# Exploring a nanobody interface with a maturation protease

The target is the nickel-type superoxide dismutase maturation protease from Candidatus Terrybacteria. Its binding site is built mostly from strands, with exposed aromatic side chains and several arginines.

Target sequence: MLRRFRVEGHSMEPCFRWGDRVLVERWSFTKRWPREGEVVAVRHPFRRERVLIKRVACVWEDGQCFVIGENPSDSHDSRHFGAVQREDVIGRVWFRY

Starting nanobody: EVQLLESGGGLVQPGGSLRLSCAASGRTFSTYSMGWFRQAPGKGREFVATILSSNGRTYYGDSVKGRFTISRDNSKNTAYLQMNSLRAEDTAVYYCAAIDSRRPGGSSGVSPAYWGQGTQVTVSS

Structure prediction before any mutation:
């Protein structure tokens, strides 16, 4: 699976800026869980229509991911809504184009 | 680490076909996933197609699915884009990309990507 996303907001600055285009892939996550330091697209656990791009800070043994934004002053992330479930991890940000 | 050179662009009539080539120089072509992107004047870069190094699976943008075919020949260090049933809206500079699949996360959190300089495709009656 490969999906296109356009970055909105400032939570991942300076790594990603508003308007950046990214490809998100899931094939890495068919054989392994996300790793600390990877950038992922996740479904918001409570606002299911929203997709967030965040960095994995921690991964639990059951595959839950604690995700954080790179811009601490402008990020709504796991510090606010807790770790995300594996099924809410859409995929890994492959690269910016 | 890898240098890419696109070729095969040009002027073609609507409904025509072109085949783009992307020759790679440098090491380990077989380990790179290859992609094609395009950019029309005043627009952002658009995903066209990719072919994975790991299993050869292909993916296409919605606007080109069914008309374009990406392929690769590892013995020639070359990726190809066969473009059929061309339309005026396919007019753009086409860029080849190589993505280092061995480094999926790195310190940047994304895979390194290398780009060619582009080849112009113009579809005009």
């Amino acid at each position: 699976m490969l999906r296109r996303f356009r970055v909105e907001g400032h939570s991942m600055e300076p790594c990603f800026r508003w308007g950046d285009r990214v490809l998100v892939e899931r094939w890495s996550f068919t054989k392994r869980w996300p790793r600390e330091g990877e950038v992922v697209a996740v479904r918001h656990p409570f606002r299911r229509e929203r997709v967030l791009i965040k960095r994995v800070a921690c991964v639990w043994e059951d595959g839950q991911c604690f995700v954080i934004g790179e811009n601490p002053s402008d990020s709504h992330d796991s510090r606010h809504f807790g770790a995300v479930q594996r099924e809410d991890v859409i995929g890994r940000v492959w690269f910016r184009y | 680490e890898v240098q890419l050179l696109e070729s095969g662009g040009g002027l073609v009539q609507p409904g025509g076909s072109l085949r783009l080539s992307c020759a790679a120089s440098g090491r380990t072509f077989s380990t790179y996933s290859m992609g094609w992107f395009r950019q029309a004047p005043g627009k952002g870069r658009e995903f066209v197609a990719t072919i994975l190094s790991s299993n050869g699976r292909t993916y296409y943008g919605d606007s080109v699915k069914g008309r374009f075919t990406i392929s690769r020949d590892n013995s020639k260090n070359t990726a190809y884009l066969q473009m059929n049933s061309l339309r005026a809206e396919d007019t753009a500079v086409y860029y080849c990309a190589a993505i280092d699949s061995r480094r999926p996360g790195g310190s940047s959190g994304v895979s390194p990507a290398y780009w060619g300089q582009g080849t112009q495709v113009t579809v005009s009656s």

All structures and binding outcomes here are computed predictions, with no measured affinities behind them. Residues are numbered sequentially along each chain, not by an antibody scheme.

At the start, all three of the nanobody's variable loops (CDR1, CDR2 and CDR3) converge on target W94. Framework residues F37, F47 and W115 together cover target L23, F95 and Y97, and binder D62 forms a salt bridge with target R4. Each trial makes substitutions in the running best nanobody and is compared with it.

## CDR3 and CDR2 around the target's aromatic residues

Trial 1. What happens when CDR3 receives I99L, S108P and G109L?

Prediction: The modelled interaction gets much weaker, and the starting design stays. Binder I99 originally rests against target W94 and F95, while binder S108 and G109 graze the surface around target V39 and R55. The variant cannot be placed reliably. Proline restricts the backbone and leucine needs more room than glycine, so the loop may no longer fit, though no single substitution can be blamed.

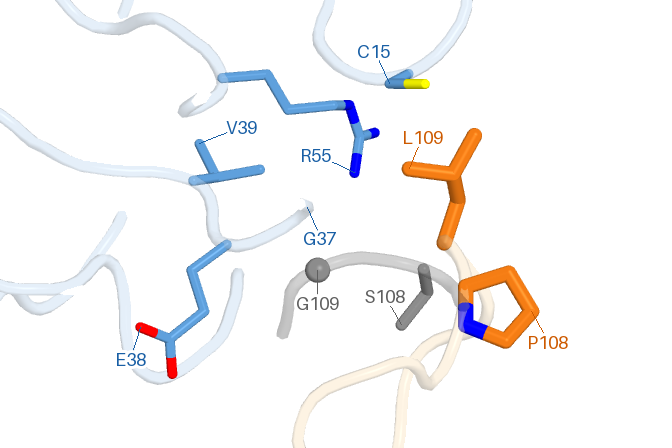
G109L and S108P are overlaid on the earlier pose near target V39 and R55, with old side chains gray, new ones orange and target residues blue. These views use one predicted model apiece and draw its polar contacts as dashes; the discussion ignores those that don't recur across predictions.

Trial 2. What does S108A do alone?

Prediction: It is predicted to be neutral and is not kept. The serine only brushes target V39 and R55, whereas the alanine hydrogen-bonds to R55 through its backbone. That bond needs no side-chain hydroxyl, which may be why the hydroxyl is dispensable.

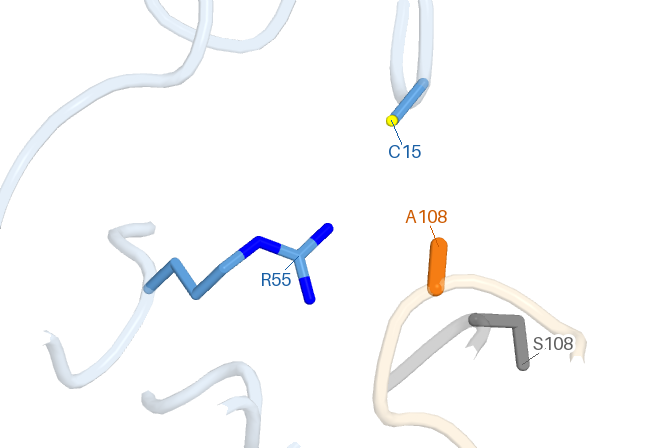
S108A is shown with target C15 and R55.

Trial 3. How does L52I in CDR2 fare?

Prediction: Modelled binding is about the same, so leucine stays. Both isomers lie against target W27 and W94, suggesting that these rings accept either branching pattern in a hydrophobic side chain of this size.

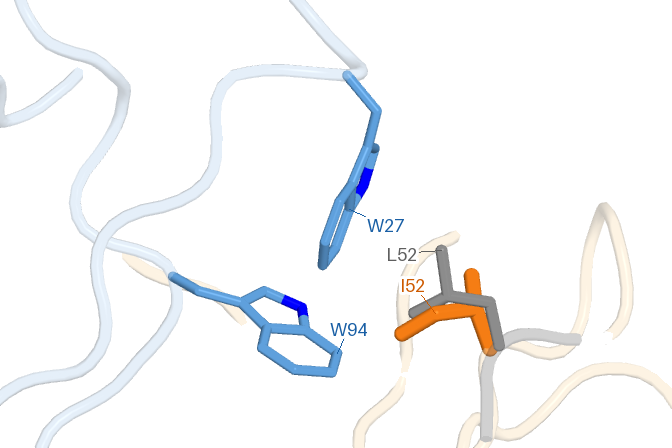
L52I is shown with target W27 and W94.

Trial 4. What follows from A113V in CDR3?

Prediction: The substitution is predicted to improve binding and enters the running best. Alanine and valine both contact target F95, but valine's extra methyl groups probably cover the ring more fully. Binder V110 also gains contact with target V39.

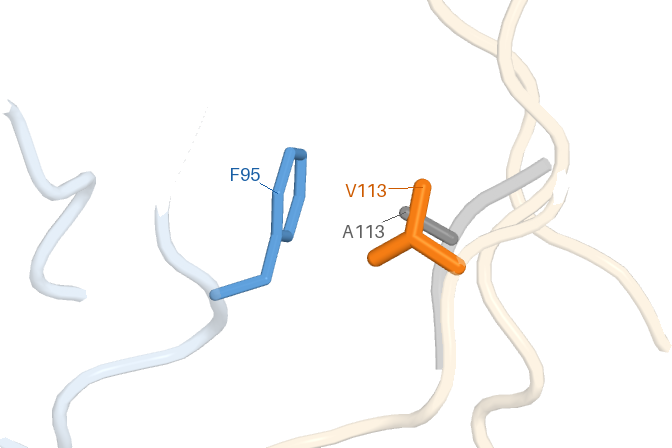
A113V is shown beside target F95.

Trial 5. What is the effect of Y59V in CDR2?

Prediction: The modelled interaction gets weaker, and tyrosine is retained. Binder Y59 spans target L2 and W27, while valine reaches only L2. The shorter side chain appears to give up useful aromatic packing.

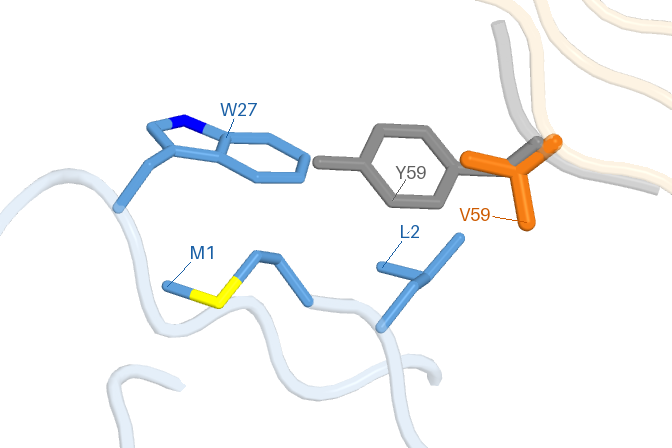
Y59V is shown with target M1, L2 and W27.

Trial 6. What if L52K in CDR2 accompanies S107G and G109T in CDR3?

Prediction: The combination is predicted to be strongly deleterious and is dropped. In the running best, binder L52 contacts target W27 and W94, binder S107 skims target R55, and binder G109 shares a backbone hydrogen bond with target V39. The variant has no dependable binding geometry. A charge beside the tryptophans or a branched residue in place of the close-lying glycine could each be responsible.

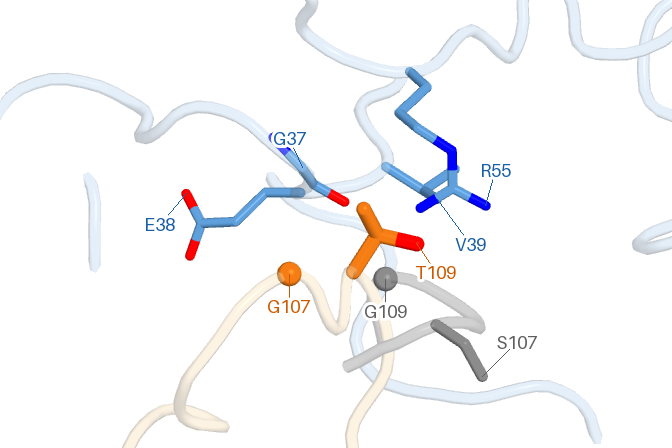
G109T and S107G are overlaid on the earlier pose near target G37, E38, V39 and R55.

Trial 7. How does the interface respond to I99V in CDR3?

Prediction: Computed binding is essentially unchanged, and isoleucine remains. Although a carbon shorter, valine still reaches target W94 and F95. Binder S101 gains a hydrogen bond to target W94 while the backbone of binder P104 loses its bond to target R92, changes that may offset each other.

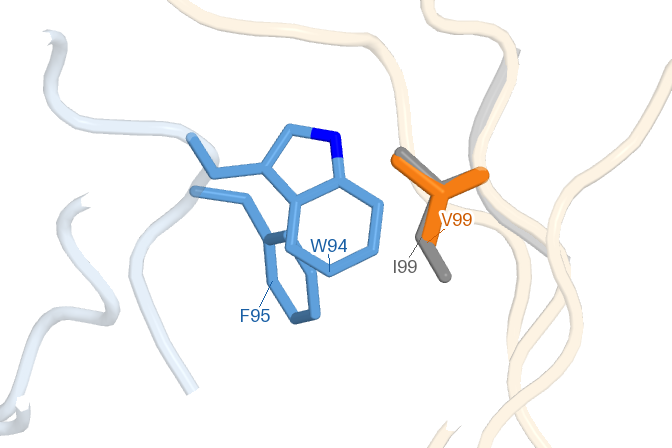
I99V is shown with target W94 and F95.

Trial 8. What comes of combining L52G, V110I and V113A?

Prediction: The modelled interaction becomes far weaker, leaving the running best as it is. Glycine at binder position 52 gives up the contacts with target W27 and W94. Binder I110 adds target F16 to the valine's partners, V39, V93 and F95. Binder A113 still touches target F95 but undoes the substitution from trial 4. Reduced hydrophobic coverage at 52 and 113 is a plausible cause, and the effect of V110I alone is unknown.

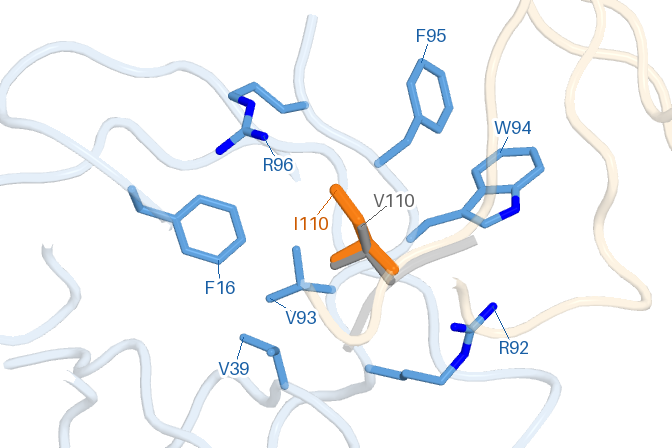
V110I is shown among target residues including F16, V39, V93 and F95.

## The tryptophan contacts and the middle of CDR3

Trial 9. What happens with S33H in CDR1, Y59W in CDR2 and G105F in CDR3?

Prediction: Together they are predicted to be beneficial, and all three are carried forward. Binder H33 maintains contact with target W94, and binder W59 offers a broader ring to the same target residues, L2 and W27. Where glycine had no lasting contact, binder F105 lies across target R35, G37 and E38. Elsewhere, the backbone of binder R45 gains a hydrogen bond to target R21, and binder S111 settles against target W94. The larger rings may bury more surface, but their contributions cannot be separated.

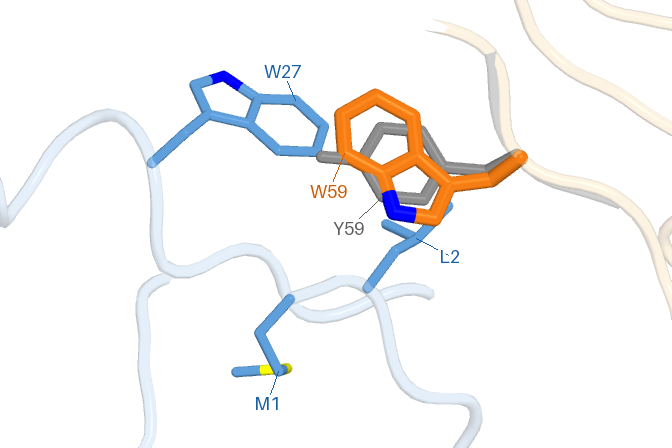
Y59W is shown with target M1, L2 and W27.

Trial 10. What does R102S in CDR3 do?

Prediction: The modelled interaction gets stronger, making this the running best. Neither arginine nor serine touches the target consistently, so the contacts do not explain the gain.

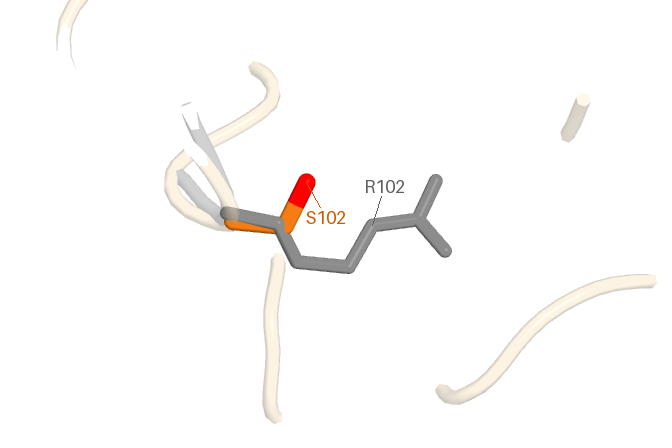
R102S is shown with no target residue near enough to draw.

Trial 11. How do I99W, P104W and F105N fare together in CDR3?

Prediction: They are predicted to impair binding severely, and none is kept. Binder W99 adds target L23 to the contacts with W94 and F95, while binder F37 loses L23. Binder W104 leans on target G37 and E38 and lacks the proline's backbone bond to target R92. Binder N105 loses the phenylalanine's contacts altogether. The backbones of binder G106 and S107 now bond to target R55, suggesting a rearranged loop whose new contacts do not repay the losses.

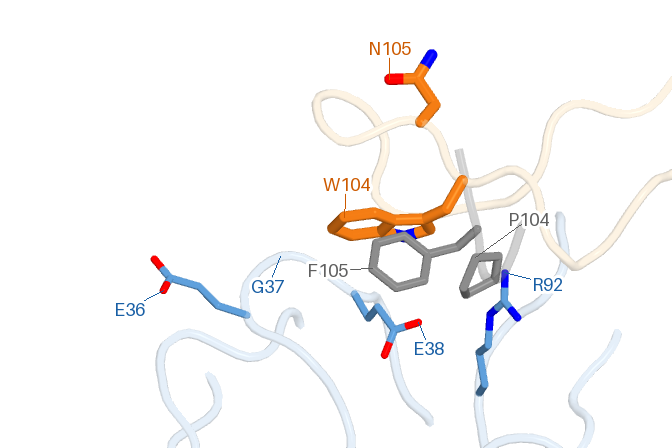
P104W and F105N are shown near target E36, G37, E38 and R92, with the old binder overlaid on the new pose.

## CDR3 beside the target strand carrying R92 and W94

Trial 12. What is the result of S111N?

Prediction: Modelled binding weakens, so serine stays. Like serine, asparagine hydrogen-bonds to target R92, pairs its backbone with that of target W94 and rests against that residue. However, contacts disappear between binder R45 and target Y97, binder F105 and target G37, and binder V110 and target V39, although V110 gains target W94. Accommodating the longer side chain may shift the surrounding interface.

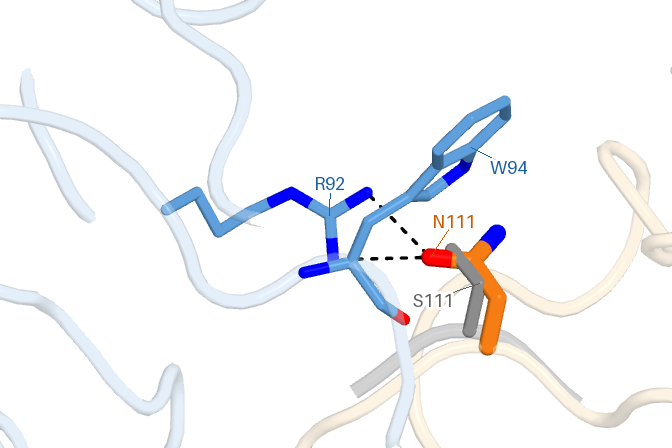
S111N is shown with target R92 and W94.

Trial 13. What if S111N comes with S108G and G109L?

Prediction: This set is predicted to be highly deleterious and is discarded. In the running best, the backbones of binder S108, G109 and S111 bond to target R55, V39 and W94, respectively. No trustworthy pose emerges for the variant. The earlier trials replacing binder G109 end the same way, hinting that this position needs glycine's small size or flexibility, though each includes other substitutions.

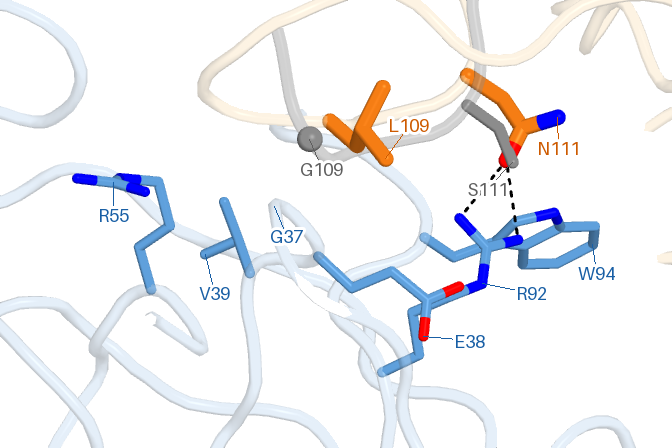
S111N and G109L are shown with target residues including V39, R55, R92 and W94.

Trial 14. How does S111A compare with the running best?

Prediction: The modelled interaction gets much weaker, and serine is kept. Alanine preserves the backbone bond and packing with target W94, but has no hydroxyl to bond with target R92. Because this substitution stands alone, it suggests that the hydrogen bond to the arginine matters considerably.

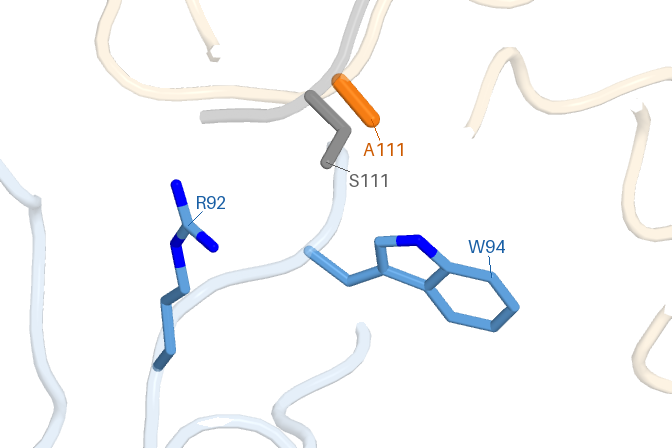
S111A is shown beside target R92 and W94.

Trial 15. What follows when S111D joins L52A and W59D in CDR2?

Prediction: A large loss of binding is predicted, and the running best stands. Binder D111 turns serine's hydrogen bond with target R92 into a salt bridge and keeps the backbone pairing with target W94. However, binder A52 no longer reaches target W27 or W94, and binder D59 retains only target L2. Binder R57 picks up target W27, but other contacts vanish, including that of binder W115 with target F95. Lost hydrophobic packing may outweigh the charge pair, whose own value is unresolved.

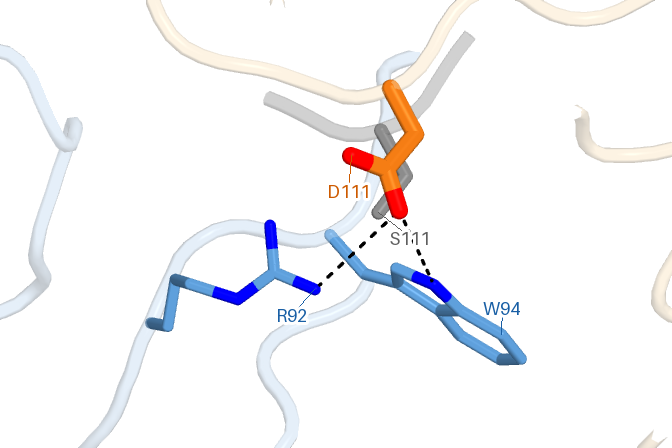
S111D is shown with target R92 and W94.

Trial 16. What does S111T do?

Prediction: It is predicted to impair binding and is not adopted. Threonine keeps a hydroxyl and reproduces serine's contacts with target R92 and W94, but binder T50 loses contact with W94. The added methyl group may disturb the fit around that tryptophan.

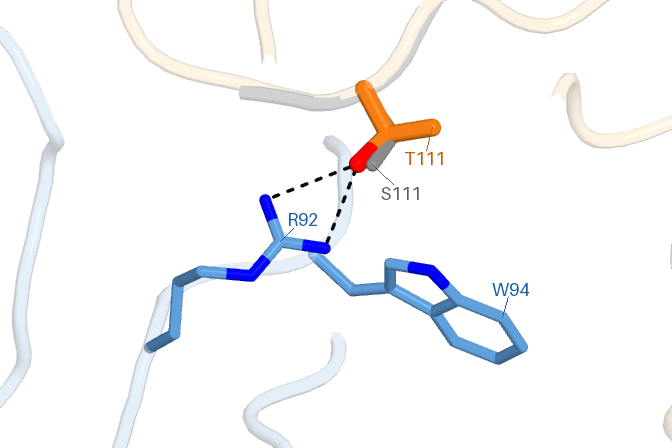
S111T is shown next to target R92 and W94.

## The whole interface

The overall best design comes from trial 10 and carries S33H, Y59W, R102S, G105F and A113V. Its predicted binding is far better than that of the starting nanobody, and its interface is modelled with confidence.

Final nanobody: EVQLLESGGGLVQPGGSLRLSCAASGRTFSTYHMGWFRQAPGKGREFVATILSSNGRTWYGDSVKGRFTISRDNSKNTAYLQMNSLRAEDTAVYYCAAIDSSRPFGSSGVSPVYWGQGTQVTVSS

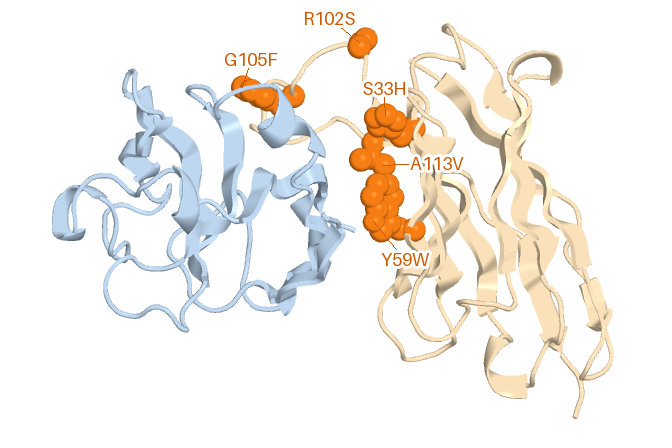
The final complex shows the target in pale blue and the binder in pale orange, with side chains that differ from the start as orange spheres.

The predictions favor hydrophobic coverage of target W27, W94 and F95. On the binder, that means leucine or isoleucine at 52, isoleucine or valine at 99, an aromatic ring at 59, and valine over alanine at 113. Binder H33, W59 and F105 are supported as a group, and serine is preferred to arginine at 102 for reasons the contacts leave open. Framework F37, R45, F47 and W115 extend the interface over target Y97 and its surroundings, and binder D62 pairs with target R4, although no trial tests alternatives there.

Along the target's strands, the predictions favor small CDR3 residues that allow backbone hydrogen bonds: serine or alanine at 108, probably glycine at 109, and serine at 111, which seems to supply a partner for target R92 with little bulk. They argue against removing that hydroxyl or replacing the serine with asparagine or threonine, and against shortening the side chain at 59. With less certainty, since the evidence comes from combined substitutions, they also discourage a tiny or charged residue at binder position 52 and added bulk at 109.